Scientist: The target is PTS sugar transporter subunit IIA from Massilicoli timonensis.

Target sequence: MIHYIITGHANYATAMRSAIEAICGEQECLSYIDYDTTKPLEELKRQYLQTVKHGEQYIFVCDLAGATPFTVSSMLFQDHQNVRVVAGINLAAILEAIYIREDSLSEICKTMINATKTTALCFKMNAERKKKKEGGI

Starting minibinder: GLSPAERARVEALARSRDGQYLLAEFARRVADEIHREDGSITDNELSGMRAVFVVFMLENAPEFFAHAIRHGLEAAEALFRGRLRRLWAFLRSQ

The two are predicted to dock like this:
Amino acid sequence: MIHYIITGHANYATAMRSAIEAICGEQECLSYIDYDTTKPLEELKRQYLQTVKHGEQYIFVCDLAGATPFTVSSMLFQDHQNVRVVAGINLAAILEAIYIREDSLSEICKTMINATKTTALCFKMNAERKKKKEGGI
Amino acid sequence: GLSPAERARVEALARSRDGQYLLAEFARRVADEIHREDGSITDNELSGMRAVFVVFMLENAPEFFAHAIRHGLEAAEALFRGRLRRLWAFLRSQ
């Protein structure tokens, strides 16, 4: 089973848990680690290290690329073939990813990034759609 | 409508891991069908369509399983294939 560790600043992971569980209930493959910026960085490192078990596969899903949850998890696990780290993944991409059975960690990460990019949408106003259709030349 | 026992069965299926995998796999199959039919759909658009369809099926899981219990799995899939195709048409127009 592939495990997803959702982690970010303050209550980011807790808030993601609330949204995910409202849609599809509790998920055995999901773990949630909030980064409490009031505590020593060593506490965050300890939590990440305790979460990763020998013989299992993990994807860290971090709130922000380049921020502490991302850089700490990347540095801790840079030589671990059973661990991948992604950042900036939206809710739709997480929900799709947890129902993928047959892909490698690398392929799932690609899917999560692509799904995030392509589900981030801005609704077009009716006036804008009509203007485009009518305003072609 | 559904009896209390049937409603409990619907809720159990909708919350079950196996039920949710069935819905996600169905959603992705429909996205793949649409992609095969329409050569203008890019791989990036397919990726977005698959994610959107999985979310849609998860949100509508109780209705799907209620329909499946009452009318059979094939009928539920036919109904929701149509709904997913209409959803895609709406999103594509954006």

The structures here are computed rather than measured, so every effect on binding is a prediction.

What happens with R28->W and V52->N in the binder?

Colleague: Computed binding goes up sharply. On binder helix 2, R28 hydrogen-bonds to the backbone of target Y99, whereas W28 hydrogen-bonds to target E96 and lies against E96, Y99 and I100. On helix 3, N52 rests against target T119, which V52 only grazes. Binder E25 also gains a salt bridge to target R101. The broad indole ring plausibly suits this partly nonpolar patch, though the two mutations share the credit. This mutant becomes the parent.

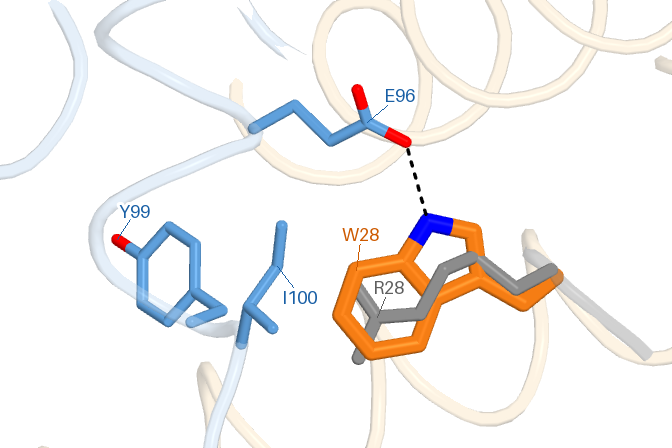
R28->W beside target E96, Y99 and I100, with the old side chain gray, the new one orange and target residues blue. In every panel, a dashed line is a polar contact in that particular model; the description keeps to bonds found in a majority of the models.

Scientist: What about Y21->K with A24->E?

Colleague: That mutant is a much poorer predicted binder, with no reliable placement on the target. In the parent, both helix 2 residues touch target Y99, and Y21 also meets target R101. Lysine may be repelled by that arginine, and glutamate may crowd the tyrosine.

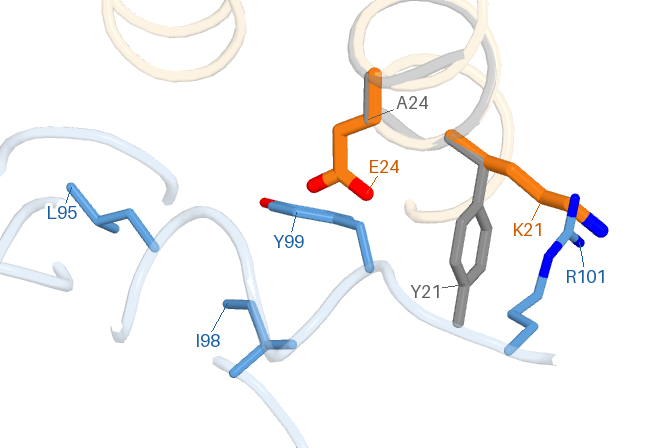
Y21->K and A24->E laid onto the parent's pose, near target L95, I98, Y99 and R101.

Scientist: And L58->N with Q94->R?

Colleague: The pair is computed to be strongly unfavorable, and the binding geometry becomes uncertain. Binder L58 gives target Y99 a nonpolar neighbor, which asparagine would probably replace poorly. The binder's terminal Q94 lies against target L121 and F123 and hydrogen-bonds to the K124 backbone. Either substitution could be responsible.

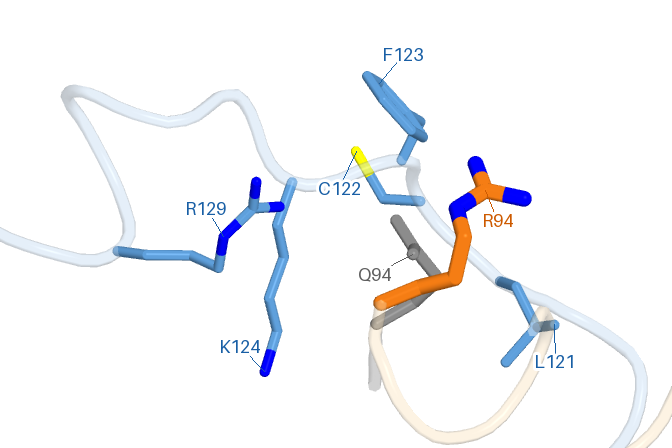
Q94->R near target L121, C122, F123, K124 and R129.

Scientist: How do E25->W and A51->R fare?

Colleague: They come out far behind in the prediction, without a dependable pose. Tryptophan cannot keep binder E25's salt bridge to target R101. On helix 3, A51 sits against target E96, and although arginine would complement that charge, it may be too large for the space.

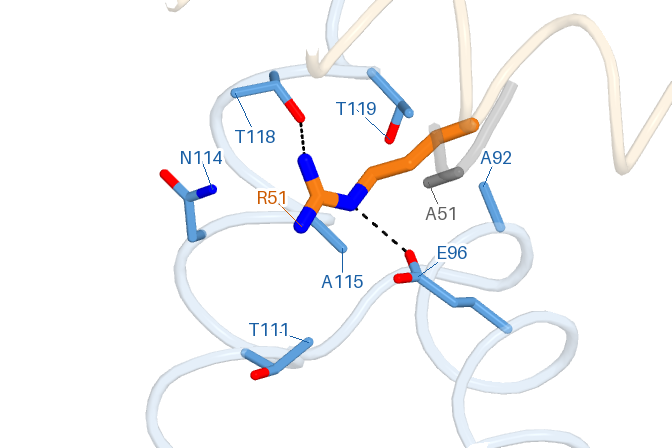
A51->R with target residues including A92, E96, A115 and T118.

Scientist: What does E25->Y with S47->H do?

Colleague: It is expected to reduce affinity greatly, and no convincing complex emerges. The salt bridge again loses its acid. Meanwhile S47, on binder helix 3, hydrogen-bonds to the backbone of target A115 in the parent, a close approach that a histidine ring may not manage.

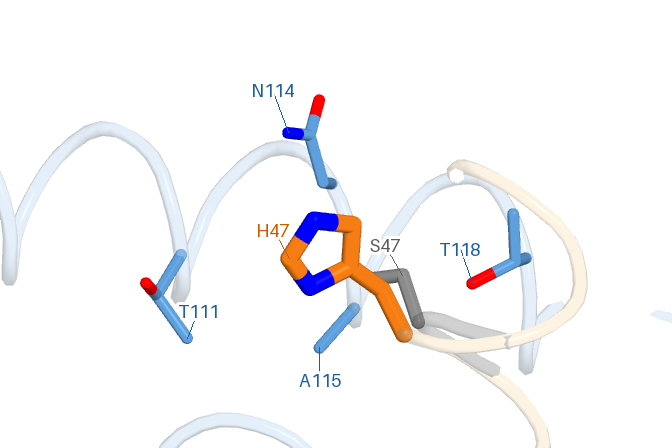
S47->H near target T111, N114, A115 and T118.

Scientist: And S47->F with G48->N?

Colleague: Computed binding goes down steeply, and the placement is unreliable. Phenylalanine has no hydroxyl to replace serine's bond to target A115. Binder G48 hydrogen-bonds through its backbone to target T118, so added bulk here might push the two helices apart.

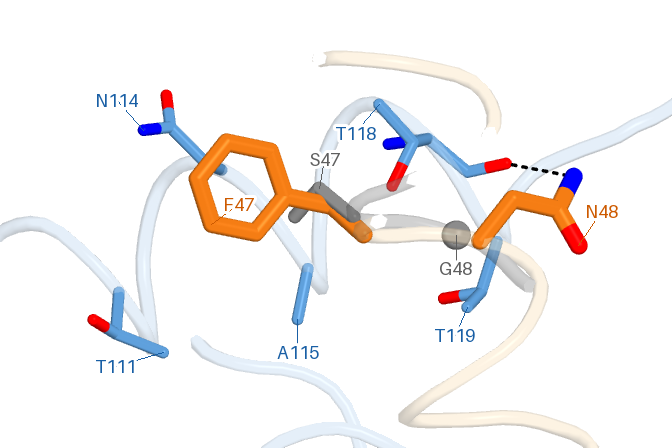
S47->F and G48->N near target T111, N114, A115, T118 and T119.

Scientist: What about E25->L with S47->N?

Colleague: This is a far poorer predicted binder, again with no trustworthy pose. Asparagine can donate a hydrogen bond, but perhaps not with serine's short reach to target A115. Leucine also removes the charge facing target R101, so the causes cannot be separated.

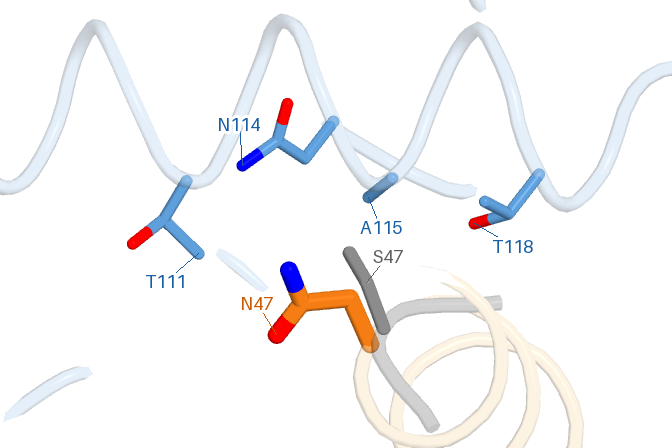
S47->N beside target T111, N114, A115 and T118.

Scientist: How does the binder take Q20->M and L58->M?

Colleague: It falls far behind in the prediction, and its position on the target is unresolved. Q20, on helix 2, hydrogen-bonds to target Q27, Y99 and the C24 backbone. Methionine has similar length but lacks the amide for that network. At 58 it stays nonpolar, though it may fit target Y99 differently from branched leucine.

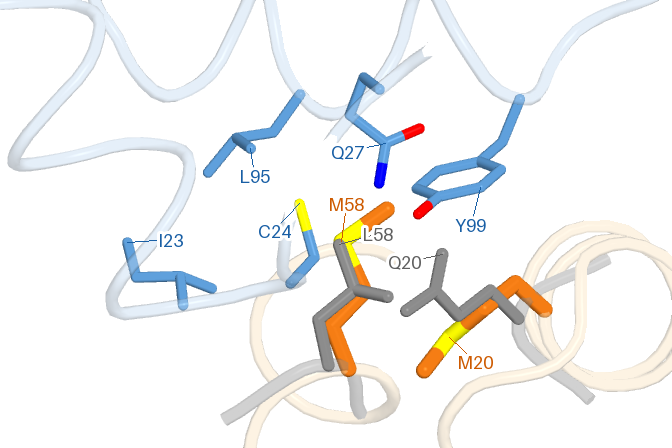
Q20->M and L58->M near target I23, C24, Q27, L95 and Y99.

Scientist: What happens with Y21->Q and E59->R?

Colleague: The combination is computed to be favorable. Binder Q21 keeps tyrosine's contacts with target Y99 and R101 and adds a hydrogen bond to the Y99 backbone, although binder V54 loses its contact with Y99. Position 59, on helix 3, only brushes target I23 either way. The new bond is a plausible explanation, but a charge effect from R59 remains possible. Both mutations carry forward into the new parent.

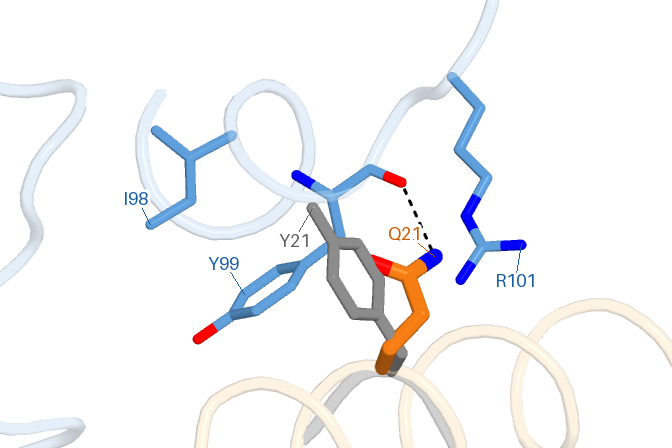
Y21->Q beside target I98, Y99 and R101.

Scientist: And Q21->Y with R59->S?

Colleague: Computed binding goes down. The restored tyrosine still touches target Y99 and R101 but lacks the backbone hydrogen bond, while S59 remains at the fringe near target I23. That fits a useful role for the glutamine amide, without isolating it.

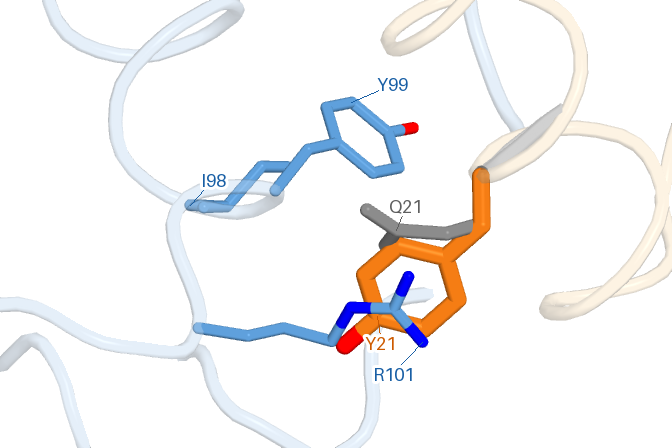
Q21->Y beside target I98, Y99 and R101.

Scientist: What about E25->V with G48->K?

Colleague: These are expected to reduce affinity substantially, leaving no credible docking arrangement. Valine cannot pair with target R101, and lysine puts a long side chain where the binder's backbone approaches target T118. Lost attraction and crowding could both contribute.

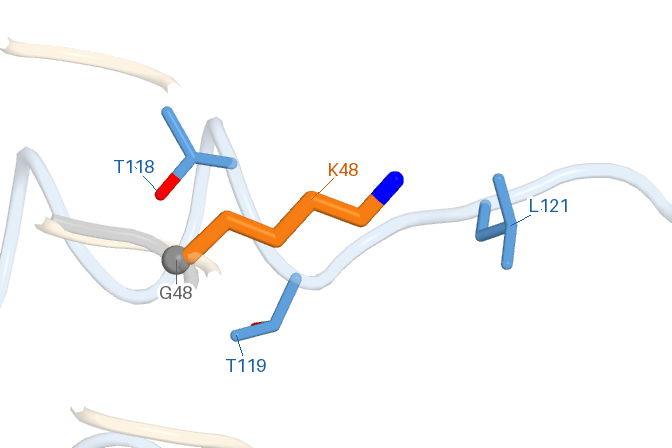
G48->K laid onto the parent's pose, near target T118, T119 and L121.

Scientist: How do Q21->V and W28->R compare with the parent?

Colleague: They come out behind in the prediction. V21 touches target R101 but loses both the packing and the hydrogen bond with Y99. R28 forms a salt bridge to target E96 and meets I100, yet also gives up Y99. The new charge pair apparently cannot make up for the lost contacts around that tyrosine.

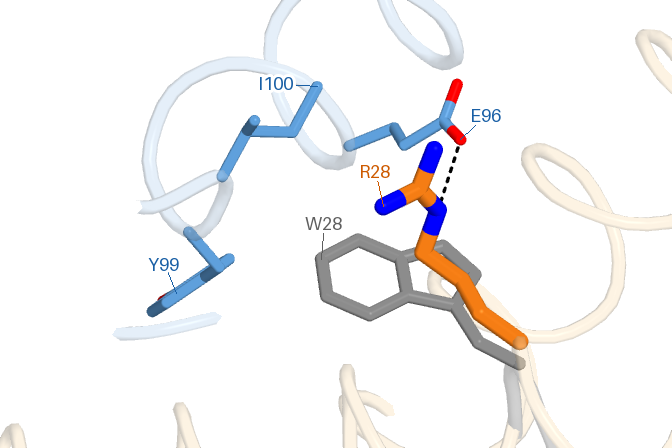
W28->R beside target E96, Y99 and I100.

Scientist: And Q20->M with N52->K?

Colleague: That mutant is computed to be highly unfavorable, with no pose to rely on. Lysine may disturb binder N52's fit against target T119. Both mutants carrying M20 fare badly, which suggests that the amide's bonds to target C24, Q27 and Y99 matter, though each has another mutation.

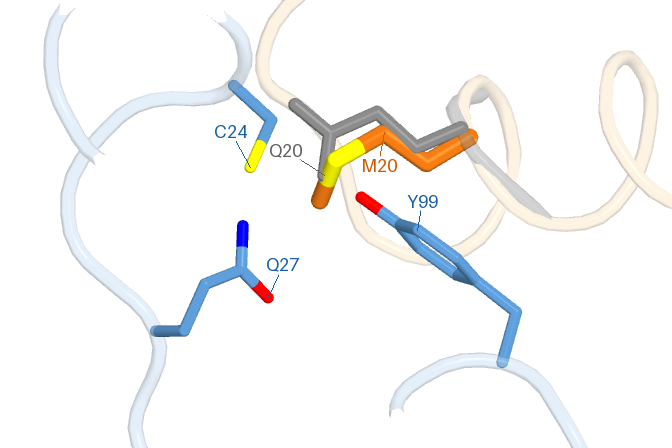
Q20->M laid onto the parent's pose, near target C24, Q27 and Y99.

Scientist: What do Q21->K and E25->D do?

Colleague: Computed binding goes down a long way. K21 only skims target Y99 and R101, and D25 holds no lasting contact with the target. Binder W28 also loses Y99, while binder R15 picks up target G25. Aspartate keeps the negative charge but may be too short to reach R101, and the nearby lysine could compete for it.

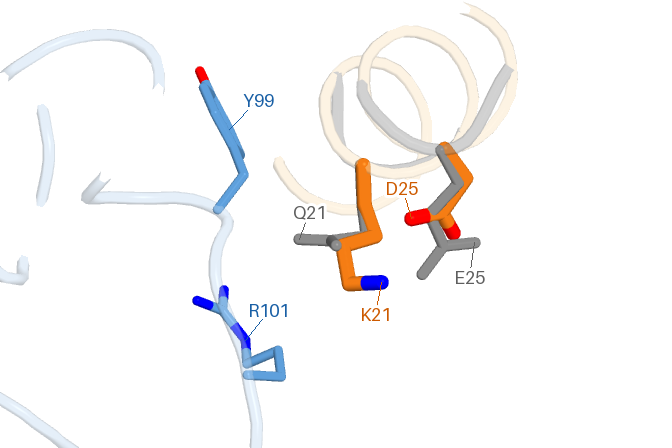
Q21->K and E25->D near target Y99 and R101.

Scientist: What about E25->M with V55->I?

Colleague: The result is a much poorer predicted binder. M25 scarcely reaches target R101, and the salt bridge is gone. On helix 3, I55 meets target A92 and L95 just as valine does, but binder W28 loses target Y99 and binder N52 loses target T119. The missing charge pair, or isoleucine's extra bulk, may shift the fit.

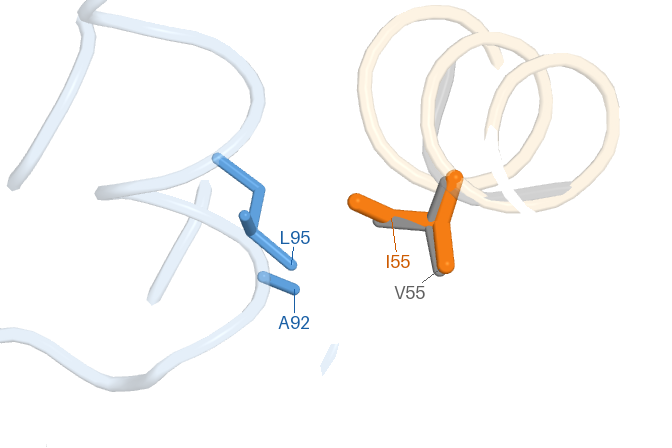
V55->I beside target A92 and L95.

Scientist: And R17->A with W28->Y?

Colleague: They are expected to reduce affinity markedly. R17, on binder helix 2, hydrogen-bonds to target Q27 and the I98 backbone and lies against Y99, whereas alanine makes no persistent contact. Y28 keeps the hydrogen bond and packing with target E96 but loses Y99 and I100, probably because its ring covers less surface. Binder Q21 also stops packing against Y99.

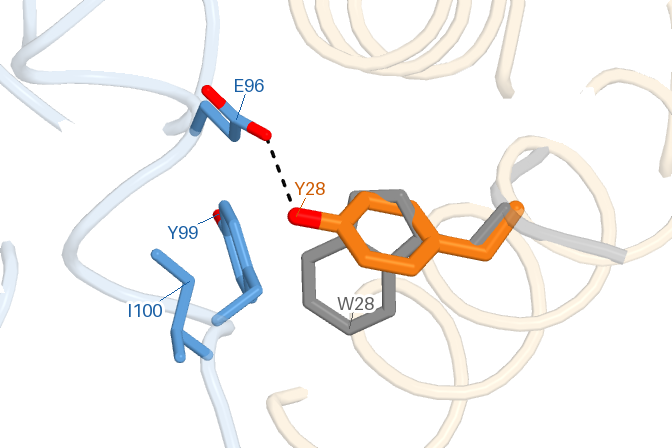
W28->Y beside target E96, Y99 and I100.

Scientist: Which design is best overall?

Colleague: The parent carrying Y21->Q, R28->W, V52->N and E59->R. It comes out far ahead of the starting design in the prediction, with a confidently modeled interface.

Its sequence: GLSPAERARVEALARSRDGQQLLAEFAWRVADEIHREDGSITDNELSGMRANFVVFMLRNAPEFFAHAIRHGLEAAEALFRGRLRRLWAFLRSQ

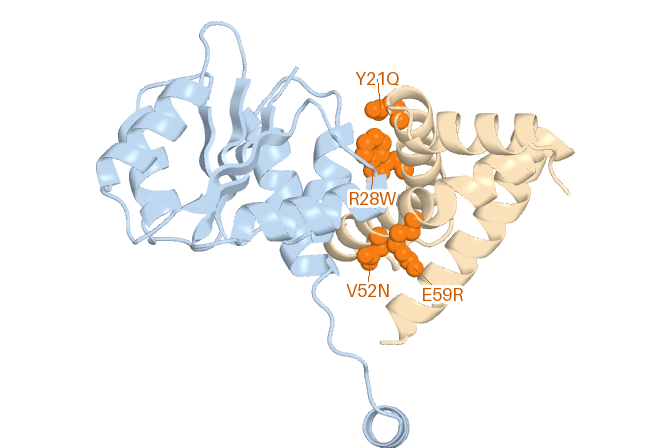
The whole final complex, with the target pale blue, the binder pale orange and side chains that differ from the start as orange spheres.

Scientist: So what does this target want from a binder?

Colleague: The predictions favor surrounding target Y99 with both packing and hydrogen bonds. On binder helix 2, that means a long donor at R17, amides at Q20 and Q21, a small A24, and a broad W28 spanning target E96, Y99 and I100. They also favor glutamate at 25 to reach target R101, since every mutant replacing it falls far behind.

On binder helix 3, they favor small S47, G48 and A51 against target A115, T118 and E96, with N52 beside T119. Nonpolar V55 meets target A92 and L95, and L58 meets Y99. At the binder's end, F90 and Q94 cover target F123.

The things to avoid appear to be bulk where the helices approach closely, lysine near target R101, and side chains that give up the hydrogen bonds or packing around Y99. Because the mutations come in pairs, each preference at a single position remains an inference.